The binder covered a largely helical surface of TusB, a sulfurtransferase complex subunit from Idiomarina, where a patch of leucines lay among acidic and basic side chains. It was an antibody Fv, made of a heavy-chain and a light-chain variable domain. All structures and binding outcomes described here were predictions, with no experimental measurement behind them.

Target sequence: MSKNYAVIQLSAELECARSALDLVLSLASLDQSVQLIMLDNAWMSLQSELHKRYGLLELLDVDPVLIASASEPALEDGDIEFQWIAKRDVNALLADYAEVITCN

Starting design: VH: EVQLVESGAEVKKPGSSVKVSCKASGYTFTNYIIHWVRQAPGQGLEWMGGIIIAFNIPYYAQKFQGRVTITADESTSTAYMELSSLRSEDTAVYYCARIDYDTLDGFDVWGQGTTVTVSS VL: QSALTQPASVSGSLGQSVTISCTGTSSGIGKYDIDSWYQQHPGKAPNLMIYENKRASGVSNRFSGSKSGNTASLTISGLQAEDEADYYCSSRGGNQFGVFGGGTKLTVL

Here is the predicted structure of the unmutated complex.
Amino acid sequence: MSKNYAVIQLSAELECARSALDLVLSLASLDQSVQLIMLDNAWMSLQSELHKRYGLLELLDVDPVLIASASEPALEDGDIEFQWIAKRDVNALLADYAEVITCN
Amino acid sequence: EVQLVESGAEVKKPGSSVKVSCKASGYTFTNYIIHWVRQAPGQGLEWMGGIIIAFNIPYYAQKFQGRVTITADESTSTAYMELSSLRSEDTAVYYCARIDYDTLDGFDVWGQGTTVTVSS
Amino acid sequence: QSALTQPASVSGSLGQSVTISCTGTSSGIGKYDIDSWYQQHPGKAPNLMIYENKRASGVSNRFSGSKSGNTASLTISGLQAEDEADYYCSSRGGNQFGVFGGGTKLTVL
């Protein structure tokens, strides 16, 4: 039975972003259901030197990244698939996950 | 020297399976993804799938889902591609190729190719 | 049929320049980013020439890549006999990693 994990990325700093992404891939390799959630400015890692690596999530059929911020970010179309939720709604969403892991 | 060396040519009957190996040397195997690309006689390149070595996660082109299995053995630095239920249109040269997991800068090193011939 | 369209053949004379085009089909998803070019001589494995419009290590500066919208171009200047080969563009799209064009045979006259 797969578990439902949320991995929360708190910042766009390269090591934080890399760690969150590698954790998501590790959980996927163990057949766990996982959602990567980027809080506030963490979404800027989508435009970093890691940008192509986020494409691996789609290849591996992992759900699109979820950006949780005050307003929907102005990302350029076509690079990386994402979903957005208002930050005020994040705590209600997190209640639906069996495990929540924070990367900072 | 960075190399990918594939197993020798195969002649197979329809309905059988083939397993091609791809032995890596000269680099850190777990830093790369190994992909499989085939080329039928006189035709172009066709991507089949790959495996992220560090996480042992295979993924497949939809056309080959259910017929192809991609695996790797870290202890021997070798990747494998097995194609089952062979048909004559599977006659092709099968290449392995690597791509850097960190940068994804394209397939910078290729194996020499394994010719698989499917005939009755 | 490939999602990336290349001309079947192009030709040029020694010393001239040629350009090979590669156009992604409009998918409406905007995910096809043509990012690499490969050269293949008969009987040999493909060889990476260009990724993200940069030359791969050891590739002559006679080769250059460019991109505009859904179309990528490989330009080969100062054509030499050894440039006669098949050329493939490549992209990542949707749940596929290595989407290849149909290939272009370059003939050097």
């Amino acid at each position: 039975m797969s578990k439902n994990y949320a991995v929360i990325q708190l910042s766009a700093e390269l090591e934080c972003a890399r760690s969150a992404l590698d954790l998501v891939l590790s959980l996927a390799s163990l057949d766990q259901s996982v959602q990567l959630i980027m809080l506030d400015n963490a979404w800027m890692s989508l435009q970093s030197e890691l940008h192509k690596r986020y494409g691996l999530l789609e290849l591996l059929d992992v759900d699109p990244v979820l950006i949780a911020s005050a307003s929907e970010p102005a990302l350029e179309d076509g690079d990386i698939e994402f979903q957005w939720i208002a930050k005020r709604d994040v705590n209600a969403l997190l209640a639906d996950y069996a495990e929540v892991i924070t990367c900072n | 020297e960075v190399q990918l060396v594939e197993s020798g040519a195969e002649v197979k009957k329809p309905g059988s399976s083939v397993k091609v190996s791809c032995k890596a040397s000269g680099y850190t195997f777990t830093n790369y993804i190994i992909h499989w690309v085939r080329q039928a006689p006189g035709q172009g390149l066709e991507w089949m799938g790959g495996i992220i070595i560090a996480f042992n996660i295979p993924y497949y082109a939809q056309k080959f889902q259910g017929r192809v299995t991609i695996t790797a053995d870290e202890s021997t630095s070798t990747a494998y591609m097995e194609l089952s239920s062979l048909r004559s249109e599977d006659t092709a040269v099968y290449y392995c190729a690597r791509i850097d997991y960190d940068t994804l800068d394209g397939f910078d090193v290729w194996g020499q190719g394994t010719t698989v011939t499917v005939s009755s | 049929q490939s999602a990336l369209t290349q001309p079947a053949s192009v030709s040029g004379s020694l010393g001239q320049s040629v350009t090979i085009s590669c156009t992604g089909t409009s998918s409406g998803i905007g995910k096809y980013d043509i990012d690499s070019w490969y050269q293949q001589h008969p009987g040999k494995a493909p060889n990476l020439m260009i990724y993200e419009n940069k030359r791969a290590s050891g590739v002559s500066n006679r080769f250059s890549g460019s991109k505009s919208g859904n179309t990528a171009s490989l330009t080969i200047s100062g054509l030499q006999a050894e440039d006669e080969a098949d050329y493939y563009c490549s992209s990542r799209g949707g749940n596929q990693f290595g989407v290849f064009g149909g290939g272009t045979k370059l003939t050097v006259l």

Residues were numbered sequentially along each chain, without an antibody numbering scheme. In the starting model, heavy-chain Ile52, Phe55, Ile57 and Tyr59 of CDR-H2 covered target Leu25, Leu56, Leu60 and their neighbours. In CDR-H3, heavy-chain Tyr101 hydrogen-bonded to target Asp22, and heavy-chain Asp102 paired with target Arg53. Light-chain Asp35 and Glu52 formed salt bridges with target Lys52, while light-chain Phe97 rested on target Leu59. Each variant was made from the running best, initially the starting design, and compared with it.

## Variant 1: light-chain N95L

The light-chain mutation N95L, in CDR-L3, came out behind in the prediction and was not kept. The asparagine had only grazed target Glu58 and Leu59. The variant gave no reliable model of the complex, so its contacts were unknown, although a hydrophobic leucine may have been ill suited to a position beside an acidic side chain.

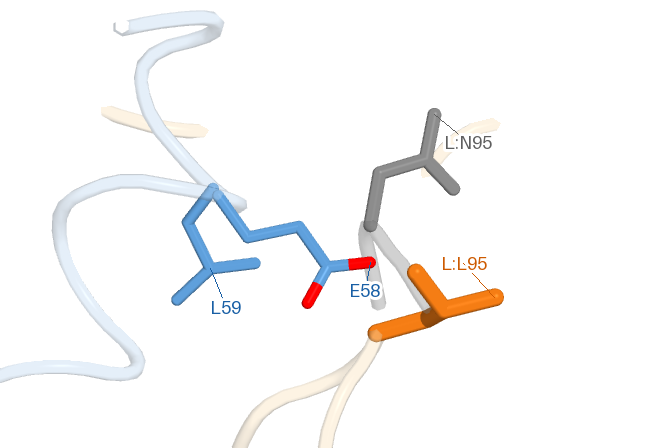
Light-chain N95L, with the old side chain in gray, the new one in orange, and target Glu58 and Leu59 in blue. Each close-up shows one of several predicted models, with close polar atoms joined by dashes; the text counts only contacts that most of the models share.

## Variant 2: heavy-chain Y101D

Heavy-chain Y101D, in CDR-H3, was predicted to weaken binding greatly and was discarded. The tyrosine had hydrogen-bonded to target Asp22 while lying against target Leu25, Arg53 and Leu56. No dependable pose emerged, but aspartate presumably gave up the ring's packing and brought a negative charge toward another acid.

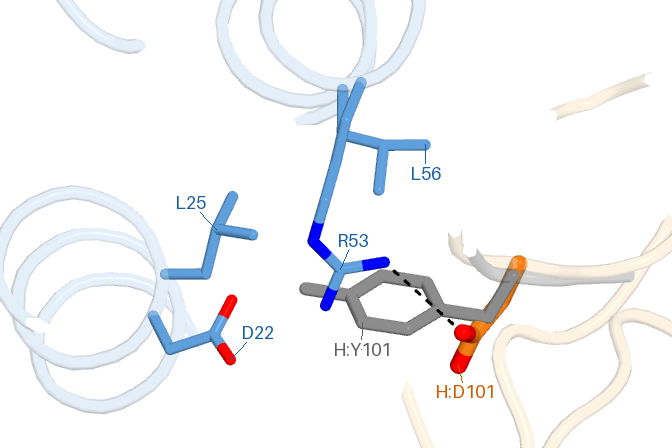
Heavy-chain Y101D with target Asp22, Leu25, Arg53 and Leu56.

## Variant 3: heavy-chain D102V

At the next CDR-H3 position, heavy-chain D102V produced a large predicted loss. The aspartate had formed a salt bridge with target Arg53, which an uncharged valine cannot do. Losing that pair was the likely cause, although the variant could not be placed with confidence. The aspartate was retained.

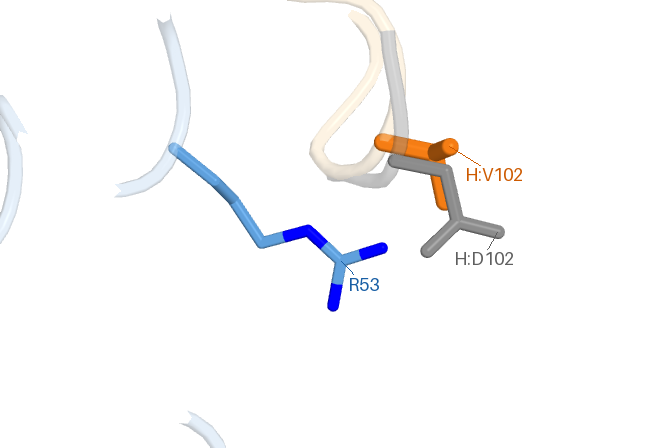
Heavy-chain D102V beside target Arg53.

## Variant 4: heavy-chain Y59V, light-chain K31H/E52D

Heavy-chain Y59V together with light-chain K31H/E52D was predicted to diminish binding, and the running best stood. Heavy-chain Tyr59 had rested on target Leu60, light-chain Lys31 of CDR-L1 had skimmed target Glu58, Gly78 and Glu81, and light-chain Glu52 of CDR-L2 had paired with target Lys52. Shorter side chains might have fallen short of these partners, but the pose was uncertain and no single mutation could be blamed.

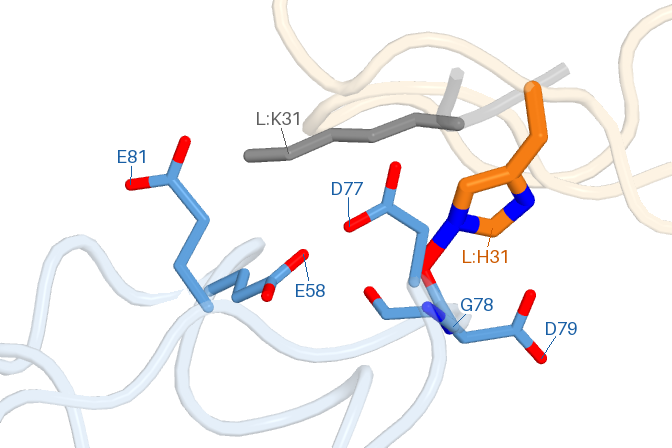
Light-chain K31H with target Glu58, Asp77, Gly78, Asp79 and Glu81.

## Variant 5: light-chain G30N

Light-chain G30N, in CDR-L1, came out about level in the prediction and was not carried forward. Neither glycine nor asparagine made a persistent contact with the target, so the added amide apparently had little to gain or disturb.

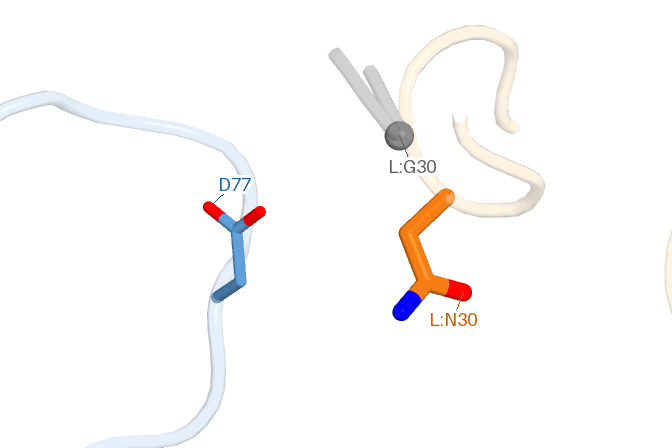
Light-chain G30N and target Asp77, with the old binder laid onto the new pose.

## Variant 6: heavy-chain L104Q

Heavy-chain L104Q, in CDR-H3, gave a predicted gain and became the running best. Leucine had lain against target Lys52, Arg53 and Leu56, whereas glutamine kept only the contact with Lys52. The reduced packing did not explain the gain. Possibly a polar amide was better suited than a hydrocarbon to these highly charged surroundings.

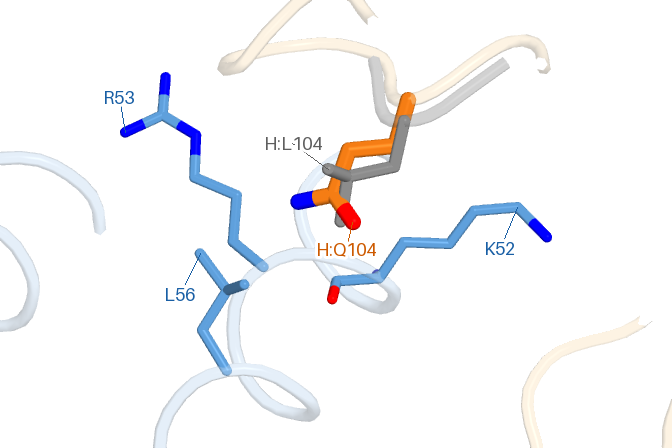
Heavy-chain L104Q with target Lys52, Arg53 and Leu56.

## Variant 7: heavy-chain F55L

In CDR-H2, heavy-chain F55L was predicted to strengthen binding greatly, and it joined L104Q in the running best. Phenylalanine had contacted target Asp22, Leu25 and Ser26, and leucine retained the first two. Elsewhere, heavy-chain Tyr59 moved its packing from target Leu60 to Leu56, heavy-chain Asp102 gained contact with target Leu50, and heavy-chain Tyr101 lost its packing against target Leu25. A smaller side chain that was still hydrophobic may have let the loops settle more favorably on the helices.

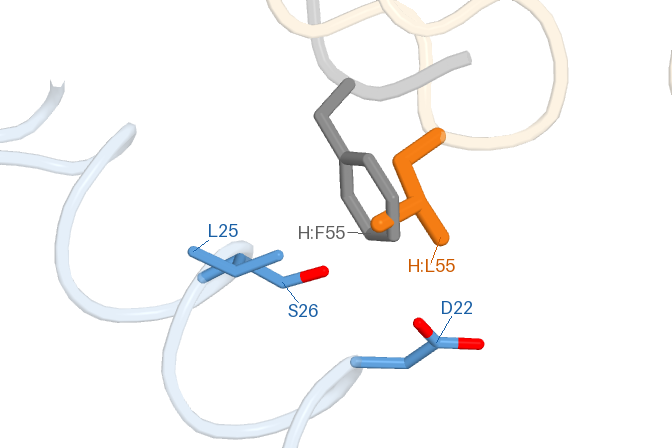
Heavy-chain F55L with target Asp22, Leu25 and Ser26.

## Variant 8: heavy-chain D102V on a new background

Made on the updated running best, heavy-chain D102V came out far behind in the prediction and was again dropped. By now the aspartate bridged both Arg18 and Arg53 of the target and touched target Leu50. The variant had no trustworthy pose, but the same result on two backgrounds suggested that this basic spot needed an acidic partner.

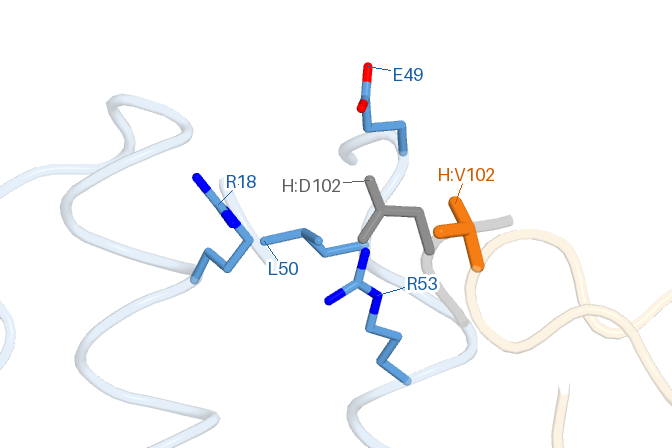
Heavy-chain D102V with target Arg18, Glu49, Leu50 and Arg53.

## Variant 9: heavy-chain I52L

Heavy-chain I52L, in CDR-H2, brought a large predicted loss and was not kept. Both isomers only brushed target Leu25 and Leu56, so the direct contacts offered no explanation. Heavy-chain Gln104 gained a hydrogen bond to the backbone of target Lys52, but heavy-chain Tyr59, heavy-chain Asp102 and light-chain Phe97 lost their packing against target Leu56, Leu50 and Leu59, respectively. The branching of isoleucine may have helped hold the surrounding residues in place.

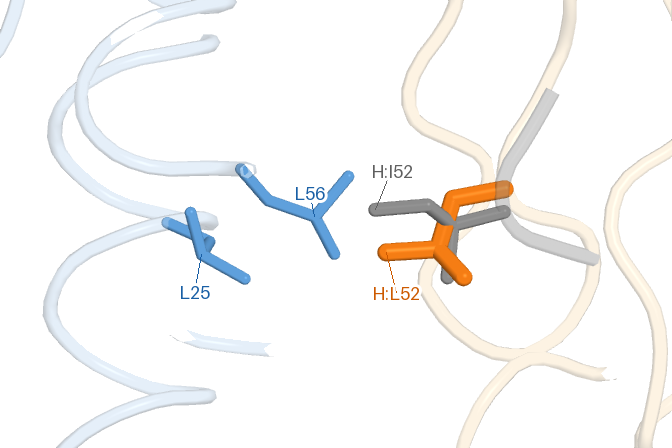
Heavy-chain I52L near target Leu25 and Leu56.

## Variant 10: heavy-chain P58Q/D102I, light-chain Y51T

Combining heavy-chain P58Q/D102I with light-chain Y51T was predicted to diminish binding sharply, and none was retained. Heavy-chain Pro58 had lightly touched target Leu60, heavy-chain Asp102 had paired with target Arg18 and Arg53, and light-chain Tyr51, in the framework, had hydrogen-bonded to target Lys52. The new complex could not be modelled reliably. Removing the aspartate might have been enough, judging from D102V, but the effects were not separated.

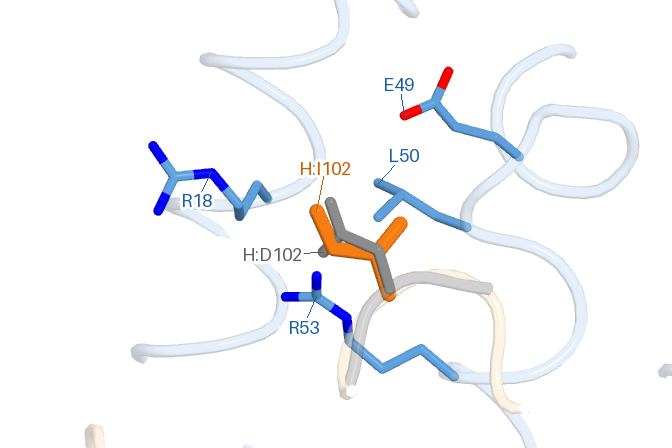
Heavy-chain D102I with target Arg18, Glu49, Leu50 and Arg53.

## Variant 11: heavy-chain I57T

With heavy-chain I57T, in CDR-H2, the design came out far behind in the prediction, so isoleucine stayed. It had packed against target Leu25, Ser29 and Leu60, and the smaller, polar threonine kept only the last two. Heavy-chain Asp102 also lost its contact with target Leu50. New packing of heavy-chain Ile33 against target Leu56, and a hydrogen bond from heavy-chain Gln104 to the backbone of target Lys52, apparently could not make up for the reduced hydrophobic cover.

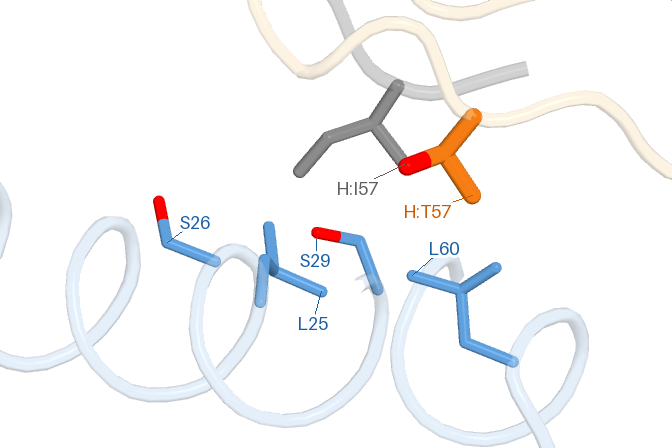
Heavy-chain I57T with target Leu25, Ser26, Ser29 and Leu60.

## Variant 12: heavy-chain I52F, light-chain I29L/R92M

Heavy-chain I52F with light-chain I29L/R92M led to a large predicted loss and was set aside. Heavy-chain Ile52 had grazed target Leu25 and Leu56, and light-chain Ile29 had grazed target Asp77. Light-chain Arg92, in CDR-L3, had lain against target Lys52 despite their like charges. Any relief of that repulsion was evidently outweighed, but with no credible pose the cause remained unassigned.

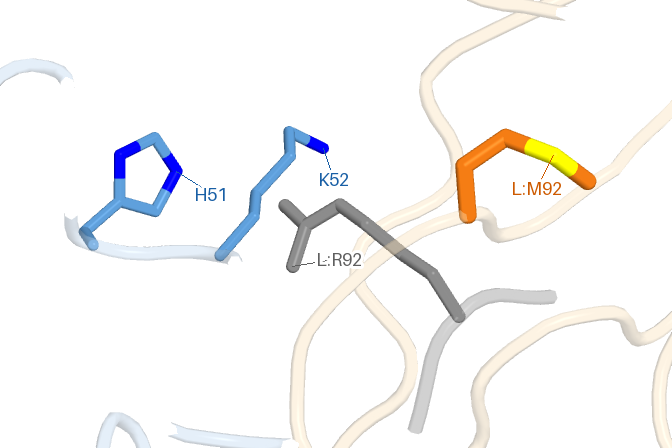
Light-chain R92M beside target His51 and Lys52.

## Variant 13: heavy-chain I52L/P58H, light-chain R92S

Heavy-chain I52L/P58H with light-chain R92S was predicted to weaken binding severely, leaving the running best unchanged. The original heavy-chain residues had made only marginal contact with the target's leucines, while the arginine had packed against target Lys52. The new contacts could not be established. Since I52L alone had caused a large predicted loss, this variant said little about the other two positions.

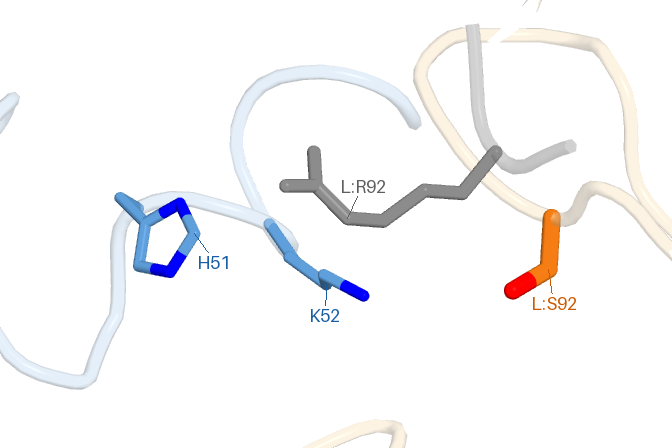
Light-chain R92S beside target His51 and Lys52.

## Variant 14: light-chain N95K

Light-chain N95K, in CDR-L3, was predicted to boost binding and was carried forward. In the preceding running best, the asparagine had rested against target Glu58. Lysine instead formed a salt bridge with target Asp61, and light-chain Arg92 gained contact with target Gly55. A long, positive side chain seemed to suit this acidic edge, which would also fit the predicted loss with leucine here.

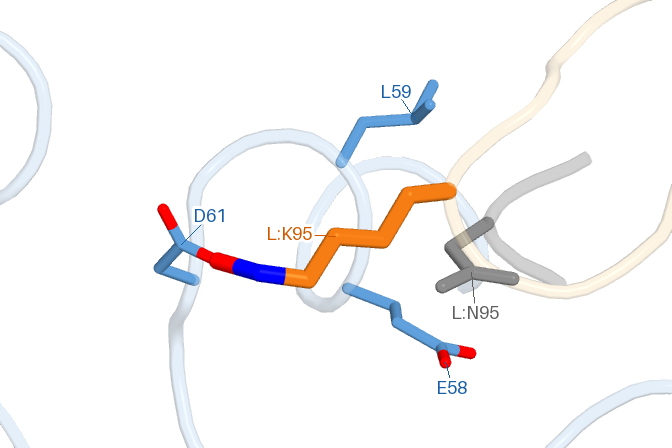
Light-chain N95K with target Glu58, Leu59 and Asp61.

## Variant 15: heavy-chain T103R

Heavy-chain T103R, in CDR-H3, left predicted binding essentially unchanged and was not adopted. Like threonine, arginine only skirted target Glu49 and Lys52. It formed no salt bridge with the glutamate, which may be why the added charge made little difference.

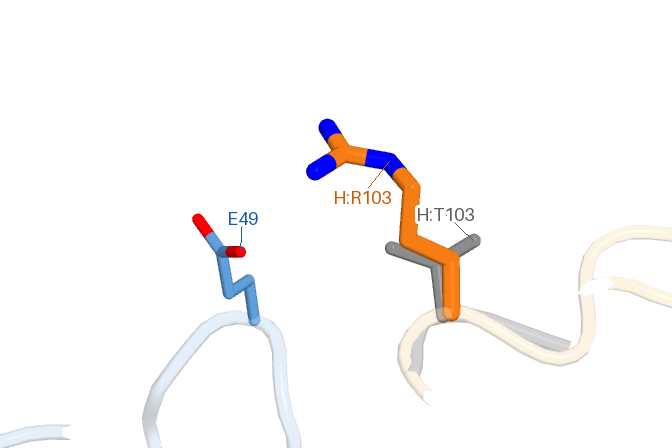
Heavy-chain T103R near target Glu49.

## Variant 16: light-chain G94K

Light-chain G94K, in CDR-L3, roughly tied with the running best in the prediction and did not replace it. Glycine had scarcely reached target Glu58 and Leu59, whereas lysine packed against Glu58 and formed a salt bridge with target Glu81. The contacts alone did not account for the tie. Perhaps the cost of ordering and desolvating a flexible lysine offset the new pair.

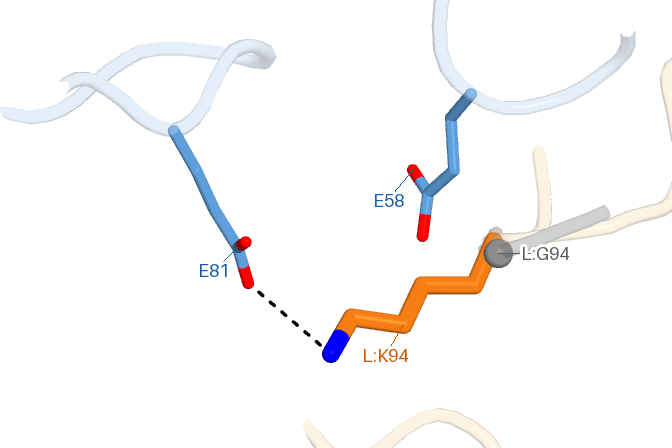
Light-chain G94K with target Glu58 and Glu81.

## Variant 17: heavy-chain L55S

Heavy-chain L55S, in CDR-H2, gave a large predicted loss, and leucine was retained. Serine hydrogen-bonded to target Asp22 but gave up the packing against Asp22 and Leu25, and the pose shifted. Heavy-chain Ile57 moved from target Ser29 and Leu60 to Ser26, and heavy-chain Tyr59 left target Leu56, although heavy-chain Ile52 and Asp102 picked up target Leu56 and Lys52, respectively. Taken with F55L, this suggested that the position needed a hydrophobic side chain of intermediate size.

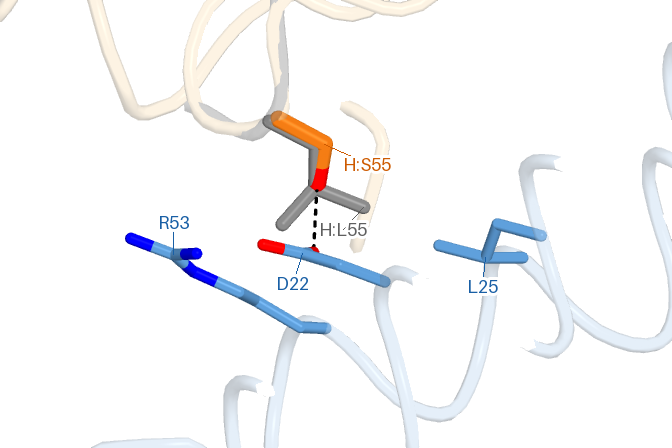
Heavy-chain L55S with target Asp22, Leu25 and Arg53, the old binder being laid onto the new pose.

## Variant 18: light-chain Y51E/Q96E/G98A

Light-chain Y51E/Q96E/G98A came out ahead in the prediction and became the running best. The framework tyrosine had by then only glanced off target Lys52, whereas its glutamate replacement formed a salt bridge with it. In CDR-L3, light-chain position 96 brushed target Leu59 before and after, and position 98 made no lasting contact. Heavy-chain Asp105 also gained a salt bridge with target Lys52, and light-chain Lys95 gained packing against target Glu58. Fuller pairing of the target's lysine was a plausible reason, but no variant isolated any of these mutations.

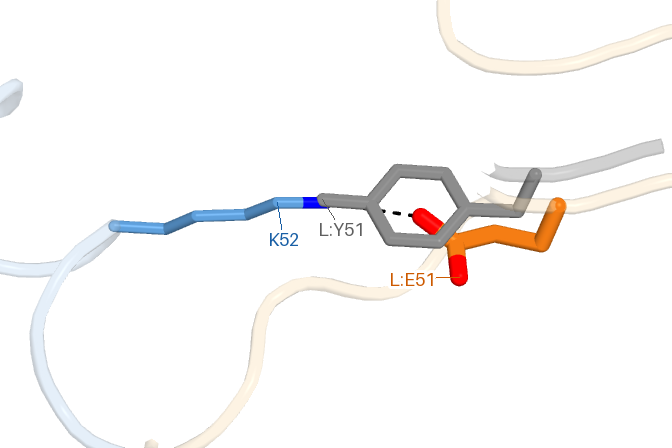
Light-chain Y51E beside target Lys52.

## The resulting design and the target's preferences

The overall best was variant 18, which carried heavy-chain F55L/L104Q and light-chain Y51E/N95K/Q96E/G98A. It came out far ahead of the starting design in the prediction, and its interface was modelled with confidence.

Final design: VH: EVQLVESGAEVKKPGSSVKVSCKASGYTFTNYIIHWVRQAPGQGLEWMGGIIIALNIPYYAQKFQGRVTITADESTSTAYMELSSLRSEDTAVYYCARIDYDTQDGFDVWGQGTTVTVSS VL: QSALTQPASVSGSLGQSVTISCTGTSSGIGKYDIDSWYQQHPGKAPNLMIEENKRASGVSNRFSGSKSGNTASLTISGLQAEDEADYYCSSRGGKEFAVFGGGTKLTVL

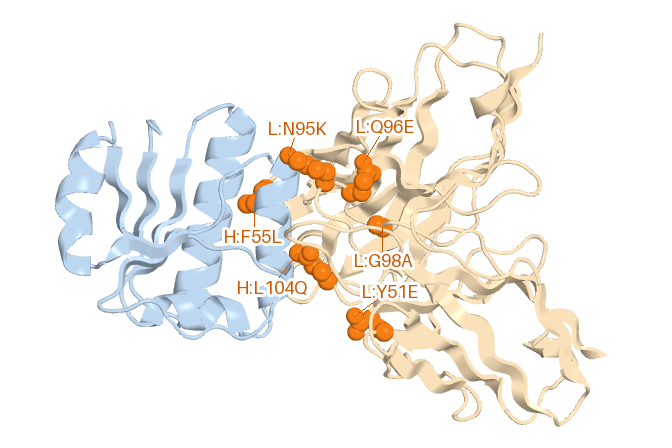
The whole final complex, with the target in pale blue, the binder in pale orange and the side chains that differ from the start as orange spheres.

Over the target's leucine patch, the predictions favored hydrophobic side chains of closely matched size and shape. These were leucine at heavy-chain position 55, against target Leu25, and isoleucine at heavy-chain position 57, spanning target Leu25 and Leu60. Isoleucine was also preferred at heavy-chain position 52, despite its marginal contacts. Heavy-chain Tyr59 and light-chain Phe97 covered target Leu56 and Leu59, although neither was mutated alone.

At the charged residues, the predictions favored tyrosine at heavy-chain position 101, hydrogen-bonded to target Asp22 and Arg53, and aspartate at heavy-chain position 102, paired with target Arg18 and Arg53. Target Lys52 was ringed by acids in the best model (light-chain Asp35, Glu51 and Glu52 and heavy-chain Asp105), with polar heavy-chain Gln104 alongside and light-chain Arg92 bonded to its backbone. Lysine at light-chain position 95 suited target Glu58 and Asp61.

The predictions argued against replacing heavy-chain Asp102 with a hydrophobic residue or heavy-chain Tyr101 with an acid, against small polar residues at heavy-chain positions 55 and 57, and against leucine at heavy-chain position 52 or light-chain position 95. Added positive charge at heavy-chain position 103 or light-chain position 94 brought no predicted gain, even where it formed a new salt bridge.